An exposed strand that mixes acidic and hydrophobic side chains poses an awkward chemical problem: a binder has to replace the water around its charges and backbone while also covering its greasy parts. Such a strand, flanked by a pair of prolines and a polar loop, formed the site on this fucose-specific lectin from Dothideomycetes. The binder was a nanobody, numbered here sequentially along its chain, as is the target.

The target, possibly one domain of the protein: MGATKIRTVESTGVKLAEKCKEITKYDCSEPTWTTHQDRDEIAPPAGTVAIVVDLRNAWGSIRIYQTQNDDYVDMVGMDEKKNLVIVPWQDDWTYLCTGSPQVGCVMKK

The starting nanobody: EVQLAESGGGLVEPGGSLRLSCAASGRTSGIKSMGWGRQAPGKQRELVATITNDGTTNYVDSVKGRFTISRDNAKNTVYLQMNSLKPEDTAVYYCNAMSEIGDGWQKRSWGQGTQVTVSS

Here is the predicted structure of the unmutated complex.
């Protein structure tokens, strides 16, 4: 069943943490950003409550799969361009990168 | 970086057995799990078996009872014992590892693959 995806134009770490708190109901950290490489298969740190995908420049995307069996979950890409996209996260997910997406992980404080 | 080297593939009759090995090298202290995937001609690569650092295993249904994944903790090596092989097991078998790349982030690495052919 797909992922929840919340689009926002908020760009500051403080405001992203506030948005993530509204969505996840946890006190959330500011995102910690990493830029990935094409074809990377990535899992954010254990305990990540949300990720933020930065598509404001629209050059990358991610496809989300269940880690143990590669069942497809959802994609964050072209339909979300010019946005930051918050995805409440599940620890049994892995994502595959296309292009060089910038992704922030949000942790519970 | 983690490098993975597979070995043990070959040609075998239906009903036969093979044992695959995968040695991890490089930054092996960050490995959280290792496993095997396979890709048959014209098909998408599928995960076959995984083993975590604590010894928890998982298998795709089509190989349960026939394949066994195991790990030699001292050598950072995993094995796939494949018994009762069938023609549909024919594929290139790839080792993979999920390993830390900093600040708790993890990345999956894949090996170059070893061919397994099950044919009468």
């Amino acid at each position: 069943m797909g992922a929840t995806k919340i689009r926002t134009v908020e760009s500051t770490g403080v405001k992203l943490a506030e948005k993530c708190k509204e969505i996840t109901k946890y006190d959330c950290s500011e995102p910690t950003w990493t830029t990935h490489q094409d074809r990377d298969e990535i899992a954010p740190p254990a305990g990540t409550v949300a990720i933020v995908v930065d598509l404001r420049n629209a050059w990358g995307s991610i496809r989300i799969y269940q880690t143990q069996n590669d069942d497809y979950v959802d994609m964050v890409g072209m339909d979300e361009k010019k946005n930051l996209v918050i995805v409440p996260w599940q620890d049994d997910w892995t994502y595959l990168c296309t292009g060089s997406p910038q992704v922030g992980c949000v942790m519970k404080k | 970086e983690v490098q993975l080297a597979e070995s043990g593939g070959g040609l075998v009759e239906p009903g036969g057995s093979l044992r695959l090995s995968c040695a991890a090298s490089g930054r092996t202290s960050g490995i959280k799990s290792m496993g095997w995937g396979r890709q048959a001609p014209g098909k998408q690569r599928e995960l076959v078996a995984t083993i975590t650092n604590d010894g928890t295993t998982n298998y795709v249904d089509s190989v349960k009872g026939r394949f066994t994944i195991s790990r030699d903790n001292a050598k950072n090596t995993v094995y796939l014992q494949m018994n009762s092989l069938k023609p549909e097991d024919t594929a290139v078998y790839y080792c993979n590892a999920m390993s830390e790349i900093g600040d708790g982030w993890q990345k999956r690495s894949w090996g170059q693959g070893t061919q397994v052919t099950v044919s009468s």

All structures and binding effects described here came from calculation, not experiment.

At the start, binder residues 105 to 108 in CDR3 lay along the target's Asp40 to Pro45, and framework Trp110 hydrogen-bonded to target Glu41. The binder's Leu47, Thr50 and Asn58 met the target loop from Gln68 to Asp70. Each round mutated the reference, meaning the best design so far.

Round 1 combined Gly104Thr and Lys107Gln in CDR3. The glycine had grazed the target's Pro44, Pro45 and Ala46, while the lysine had lain against its Asp40 and Ile42, forming a salt bridge with the aspartate. Predicted binding moved sharply downward. No reliable pose emerged. Glutamine cannot supply lysine's charge, and threonine restricts the backbone more than glycine, so either could have contributed.

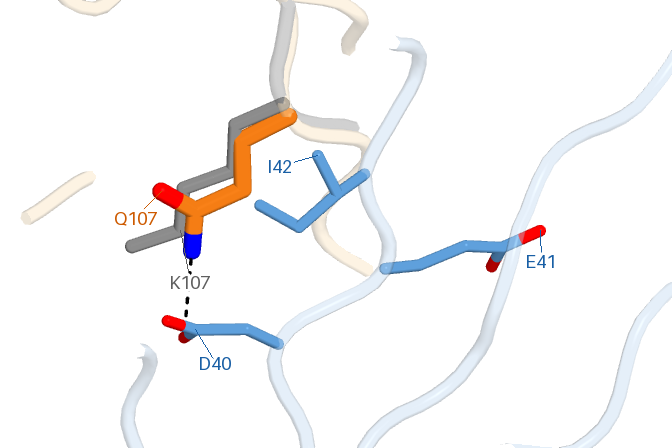
Lys107Gln near target Asp40, Glu41 and Ile42, with the old side chain gray, the new one orange and target residues blue. Throughout, dashed lines are the polar contacts of just the one model drawn; the discussion ignores those that don't recur across predictions.

Round 2 changed the same two residues with Gly104Phe and Lys107Pro. Applied to the reference, the pair strongly disfavored binding in the model. Again the nanobody could not be placed with confidence. Proline removes both the charge and a backbone NH, and phenylalanine may have been too bulky for the glycine's place.

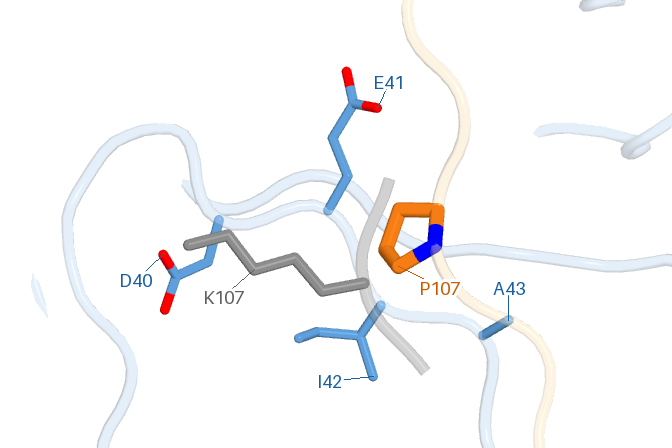
Lys107Pro beside target Asp40, Glu41, Ile42 and Ala43.

Round 3 introduced Asn58Tyr in CDR2 and Gln106Tyr in CDR3. The asparagine had hydrogen-bonded to target Gln68, and the glutamine had paired backbone to backbone with target Ala43. The variant's predicted affinity rose above that of the reference, which it replaced. Tyr58 traded the hydrogen bond for packing against target Gln68 and Asn69, while Tyr106 kept the backbone bond. A ring covering the loop's flat amides was a plausible source of the gain, though neither mutation was tried alone.

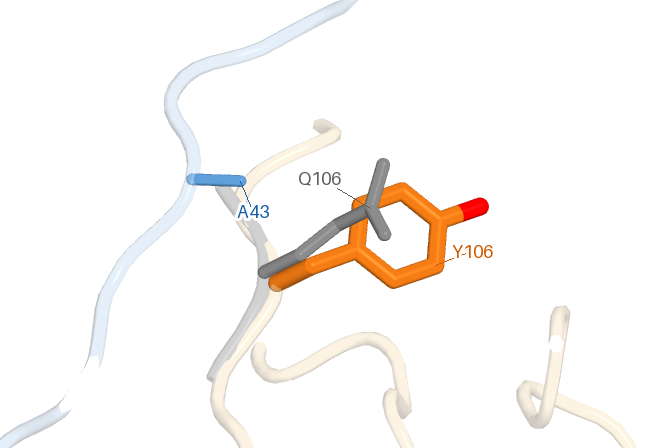
Gln106Tyr beside target Ala43.

Round 4 tested Gly104Asp and Tyr106Asp, replacing the glycine beside the target's prolines and the tyrosine paired with its Ala43. As a result, computed affinity decreased steeply. No convincing pose was found. Added negative charge may have been unwelcome near an already acidic strand, and aspartate is also a poor strand former.

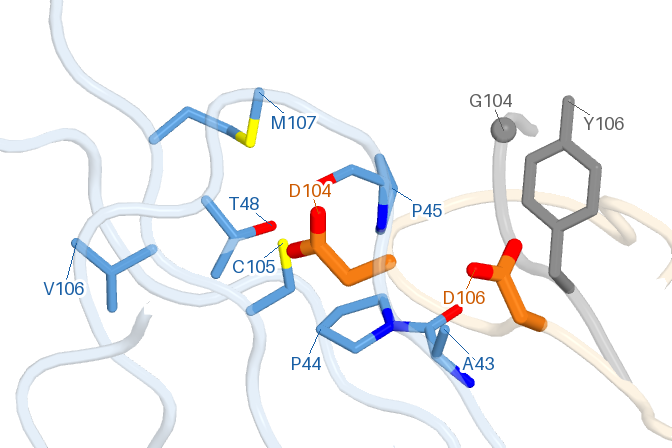
Tyr106Asp and Gly104Asp laid onto the reference pose, near target Ala43, Pro44, Pro45 and Cys105.

Round 5 paired Gly104Val, again beside the prolines, with Trp105Met. The tryptophan had covered the target's His36, Ile42, Pro44, Pro45 and Cys105. According to the structural model, the pair greatly decreased binding. Val104 packed against target Pro45, but Met105 retained only His36 and Ile42 of that patch. Reduced coverage, strain from a branched residue at 104, or both could explain the loss.

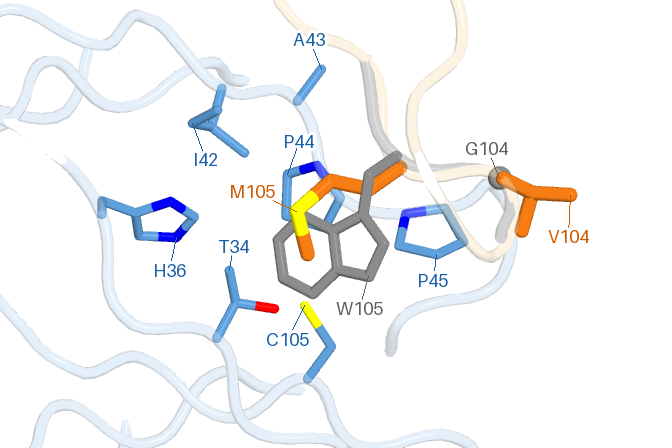
Trp105Met and Gly104Val near target His36, Ile42, Pro44, Pro45 and Cys105.

In round 6 the binder was changed by Thr50His and Lys107Ser. In this reference, the CDR2 threonine only brushed target Gln68, and the lysine still bridged to target Asp40. What followed for predicted binding was severe impairment. His50 packed on target Gln68 and bonded to its backbone, Ser107 bonded to the backbone of target Glu41, and Trp105 reached target Tyr95. However, the salt bridge was gone, Leu47 left target Asn69, and Arg108 lost its bond to target Thr67. The new hydrogen bonds apparently could not compensate.

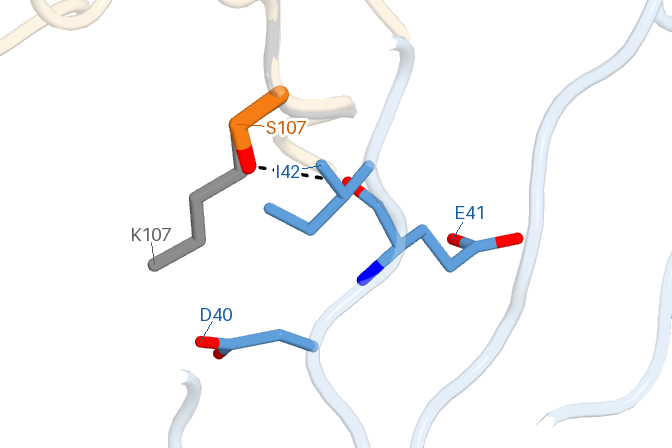
Lys107Ser near target Asp40, Glu41 and Ile42.

Round 7 combined Tyr58Phe and Arg108Gln. The tyrosine had rested on target Gln68 and Asn69. The arginine had engaged target Glu41 through backbone pairing, packing and a salt bridge, and had bonded to the backbone of target Thr67. The predicted direction for binding was steeply downward. No trustworthy pose remained. Phenylalanine lacks only a hydroxyl, so the loss of arginine's charge and reach seemed the likelier cause.

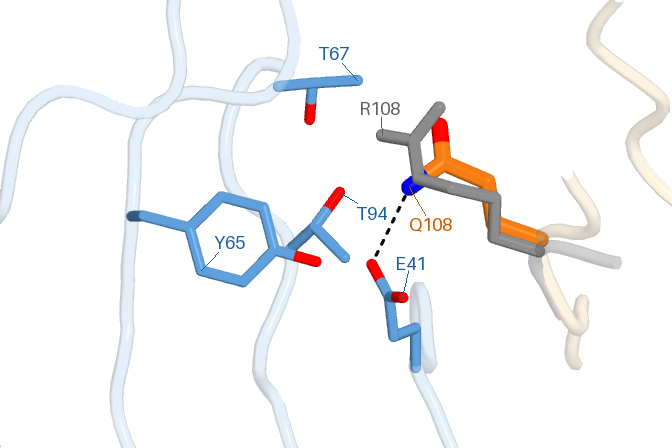
Arg108Gln among target Glu41, Tyr65, Thr67 and Thr94.

Round 8 made Lys107Gly and Arg108Gln, replacing the partners of target Asp40 and Glu41 together. Applied to the reference, they were computed to disfavor binding heavily. The model gave no dependable placement, plausibly because neither carboxylate had its countercharge any longer.

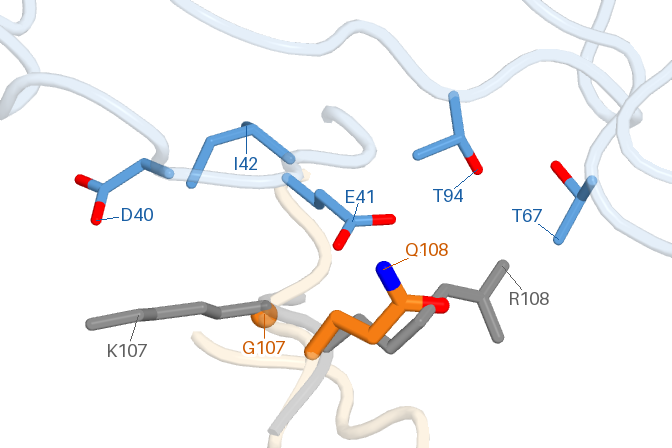
Arg108Gln and Lys107Gly laid onto the reference pose, near target Asp40, Glu41, Ile42 and Thr67.

Round 9 tried Tyr58Met and Trp105Phe, exchanging the rings that covered the target's polar loop and its proline patch. The variant's expected affinity sank below the reference. Phe105 touched the same target residues as tryptophan had, whereas Met58 kept target Gln68 but lost Asn69. That pointed tentatively to position 58, although a smaller ring at 105 might also have mattered.

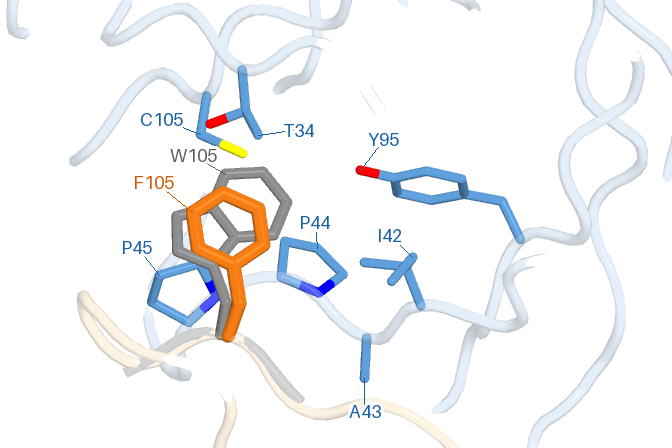
Trp105Phe near target Ile42, Pro44, Pro45, Tyr95 and Cys105.

Round 10 brought Asp103Ser and Trp105Gly into CDR3. The aspartate had only skimmed target Pro45, while the tryptophan had spanned the patch around it. With these mutations, modelled affinity decreased. Ser103 lightly touched target Thr34 and Pro45, and Gly105 made only glancing contact with target Ala43 and the prolines. Lost packing was the likely cost. Yet the drop was milder than in round 5, suggesting that Gly104Val had contributed there.

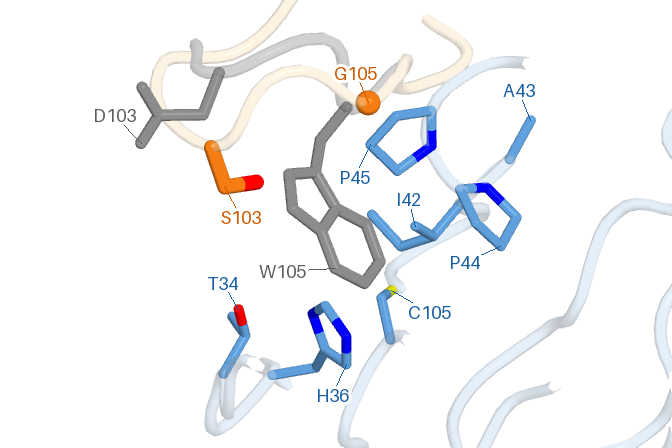
Trp105Gly and Asp103Ser near target Thr34, His36, Ile42, Pro44 and Pro45.

Round 11 combined Thr52Leu in CDR2 with Gly104Pro. Both original residues had made only faint contact, the threonine with target Gln68 and the glycine with the proline region. According to the model, the pair decreased binding. Leu52 found no lasting partner, Pro104 packed on target Pro45, and Trp105 added target Thr34. These contacts did not explain the decline, but an altered loop backbone might have.

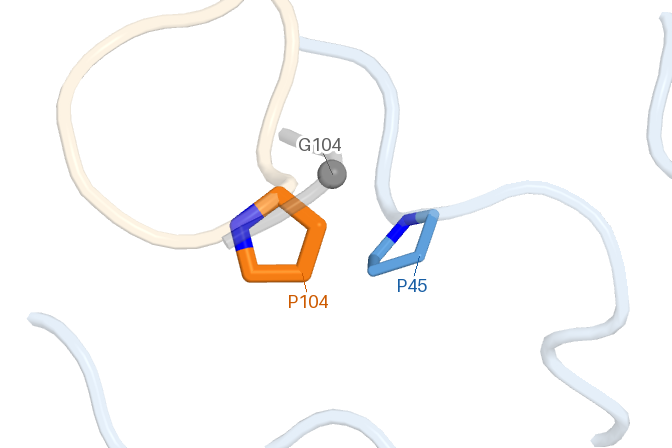
Gly104Pro beside target Pro45.

In round 12 the binder received Tyr58His and Tyr106Phe, at the positions that packed on target Gln68 and Asn69 and paired with target Ala43. What followed for predicted binding was essentially no net effect, and the reference stayed. His58 and Phe106 preserved those contacts, suggesting that neither tyrosine hydroxyl was essential.

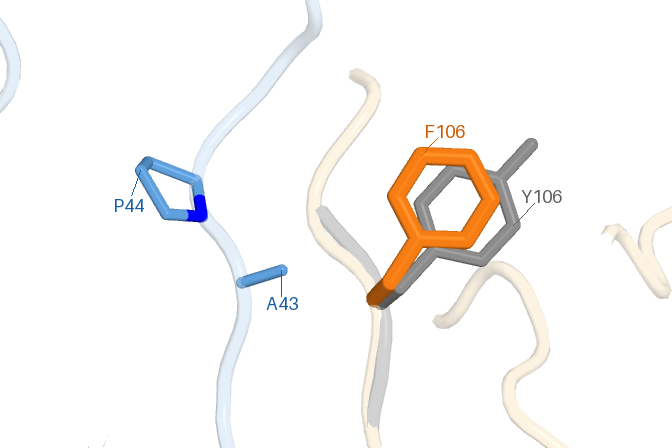
Tyr106Phe near target Ala43 and Pro44.

Round 13 introduced Ser33Gln in CDR1 and Thr56Lys in CDR2. Neither original residue had held a steady contact with the target. Predicted binding moved upward, and this variant became the reference. Gln33 bonded to the backbone of target Thr67 and packed on Gln68. The backbone of Lys56 bonded to target Gln68, and Thr50 now bonded to that residue's side chain and backbone. A fuller polar network around the loop probably helped, though the credit could not be divided between the mutations.

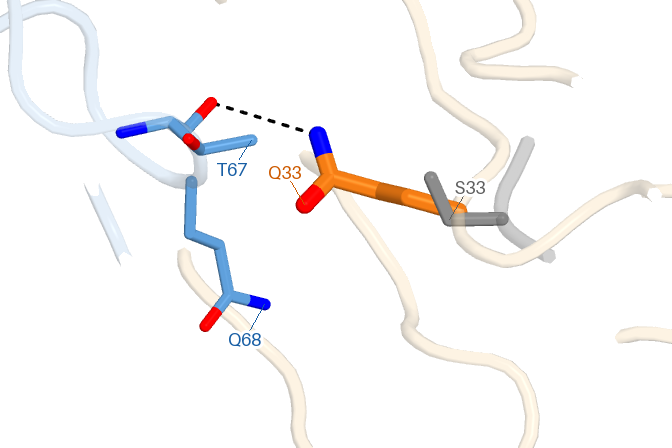
Ser33Gln beside target Thr67 and Gln68.

Round 14 tested Gly104Lys and Tyr106Asp, where the glycine had brushed the target's prolines and the tyrosine had paired with its Ala43. Applied to the new reference, they strongly disfavored modelled binding. No credible pose appeared. Since round 4 had ended likewise with the opposite charge at 104, losing glycine or placing aspartate at 106 seemed more important than that charge.

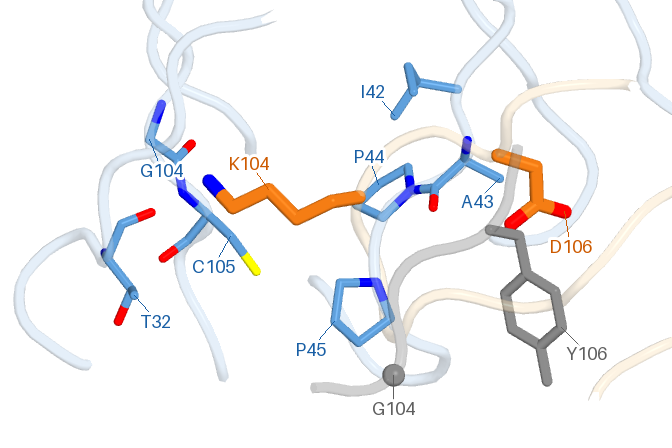
Tyr106Asp and Gly104Lys laid onto the reference pose, near target Ile42, Ala43, Pro44 and Pro45.

Round 15 combined Met98Ile and Arg108Ser in CDR3. In this reference, the methionine packed against target Ile42, Ala43 and Thr94, and the arginine contacted target Glu41 and Thr67. The variant's predicted affinity sank far below the reference. Its placement was too uncertain to read. Serine lacks arginine's reach, and branched isoleucine may have fitted poorly where flexible methionine lay.

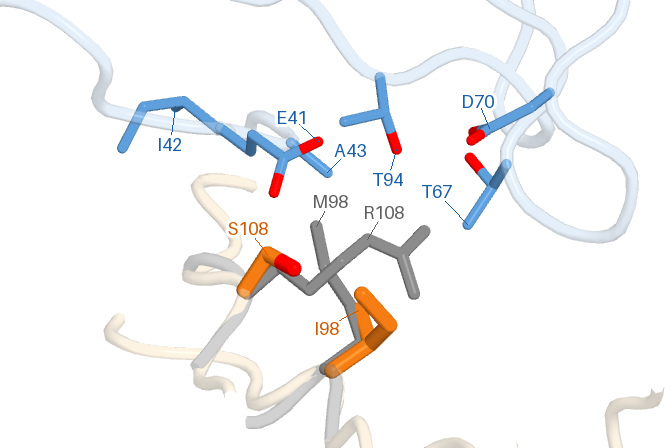
Arg108Ser and Met98Ile laid onto the reference pose, near target Glu41, Ile42, Ala43, Thr67 and Thr94.

Round 16 made Tyr106Val and Arg108Leu, at the residues paired with the backbone of target Ala43 and Glu41. As a result, computed affinity fell sharply. Both backbone bonds survived, and Leu108 packed on Glu41, but the bond to target Thr67 vanished and the pose shifted. Binder Gln33 lost target Thr67 and Gln68, and Leu47 lost target Asn69. New contacts joined binder Gln44, Arg45 and Trp105 to target Asp71, Asp70 and Thr34, respectively. Backbone pairing alone seemed insufficient, with arginine perhaps needed to tie the strand to the loop.

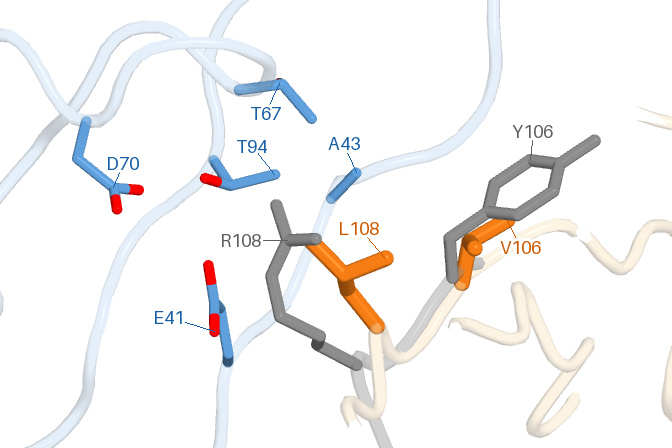
Arg108Leu and Tyr106Val near target Glu41, Ala43, Thr67, Asp70 and Thr94.

Round 17 paired Thr57Leu in CDR2 with Trp105Phe. The threonine had grazed target Gln68, and the tryptophan had covered the proline patch. According to the structural model, binding was about unchanged, so the reference stayed. Leu57 remained peripheral, and Phe105 kept target Ile42, Pro44, Pro45 and Cys105 while losing His36. A smaller aromatic ring thus seemed adequate, strengthening the suspicion that Tyr58Met had caused the decline in round 9.

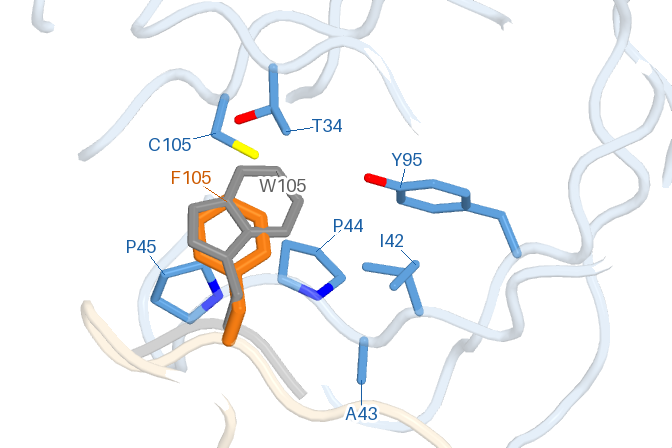
Trp105Phe beside target Thr34, Ile42, Pro44, Pro45 and Cys105.

The best design overall came from round 13 and carried Ser33Gln, Thr56Lys, Asn58Tyr and Gln106Tyr. Its interface was modelled with confidence, and it was predicted to bind better than the start.

Its sequence: EVQLAESGGGLVEPGGSLRLSCAASGRTSGIKQMGWGRQAPGKQRELVATITNDGKTYYVDSVKGRFTISRDNAKNTVYLQMNSLKPEDTAVYYCNAMSEIGDGWYKRSWGQGTQVTVSS

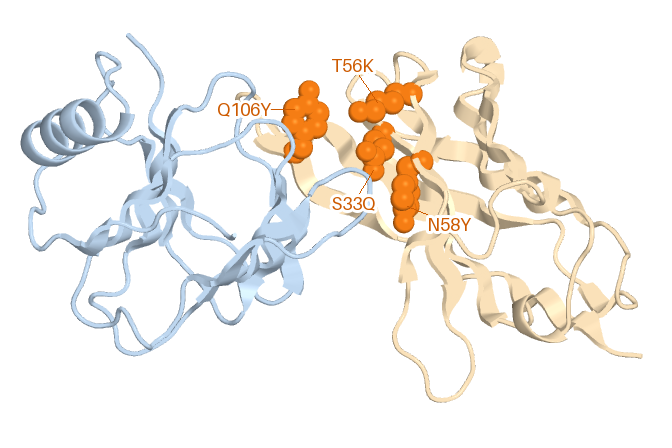
The whole final complex, with the target pale blue, the binder pale orange and side chains that differ from the start as orange spheres.

For this target, the predictions favored a CDR3 that paired its backbone with the target's Glu41 and Ala43 and offered long, positive side chains, Lys107 and Arg108, to target Asp40 and Glu41. They favored an aromatic ring at binder position 105 over the target's Ile42 and prolines, with Met98 packing nearby and Trp110 bonding to target Glu41. Tyrosine or phenylalanine suited binder position 106. Around target Gln68, the preferred arrangement was a ring at binder position 58 and hydrogen bonds from Gln33, Thr50 and the backbone of Lys56, with Leu47 against target Asn69 and Asp70.

The changes to avoid were replacing binder Gly104, removing either positive charge at 107 and 108, losing the ring at 105, and putting aspartate at 106. Every variant with such a change was predicted to bind less well, although mutations always came in pairs, so each individual preference remained an inference.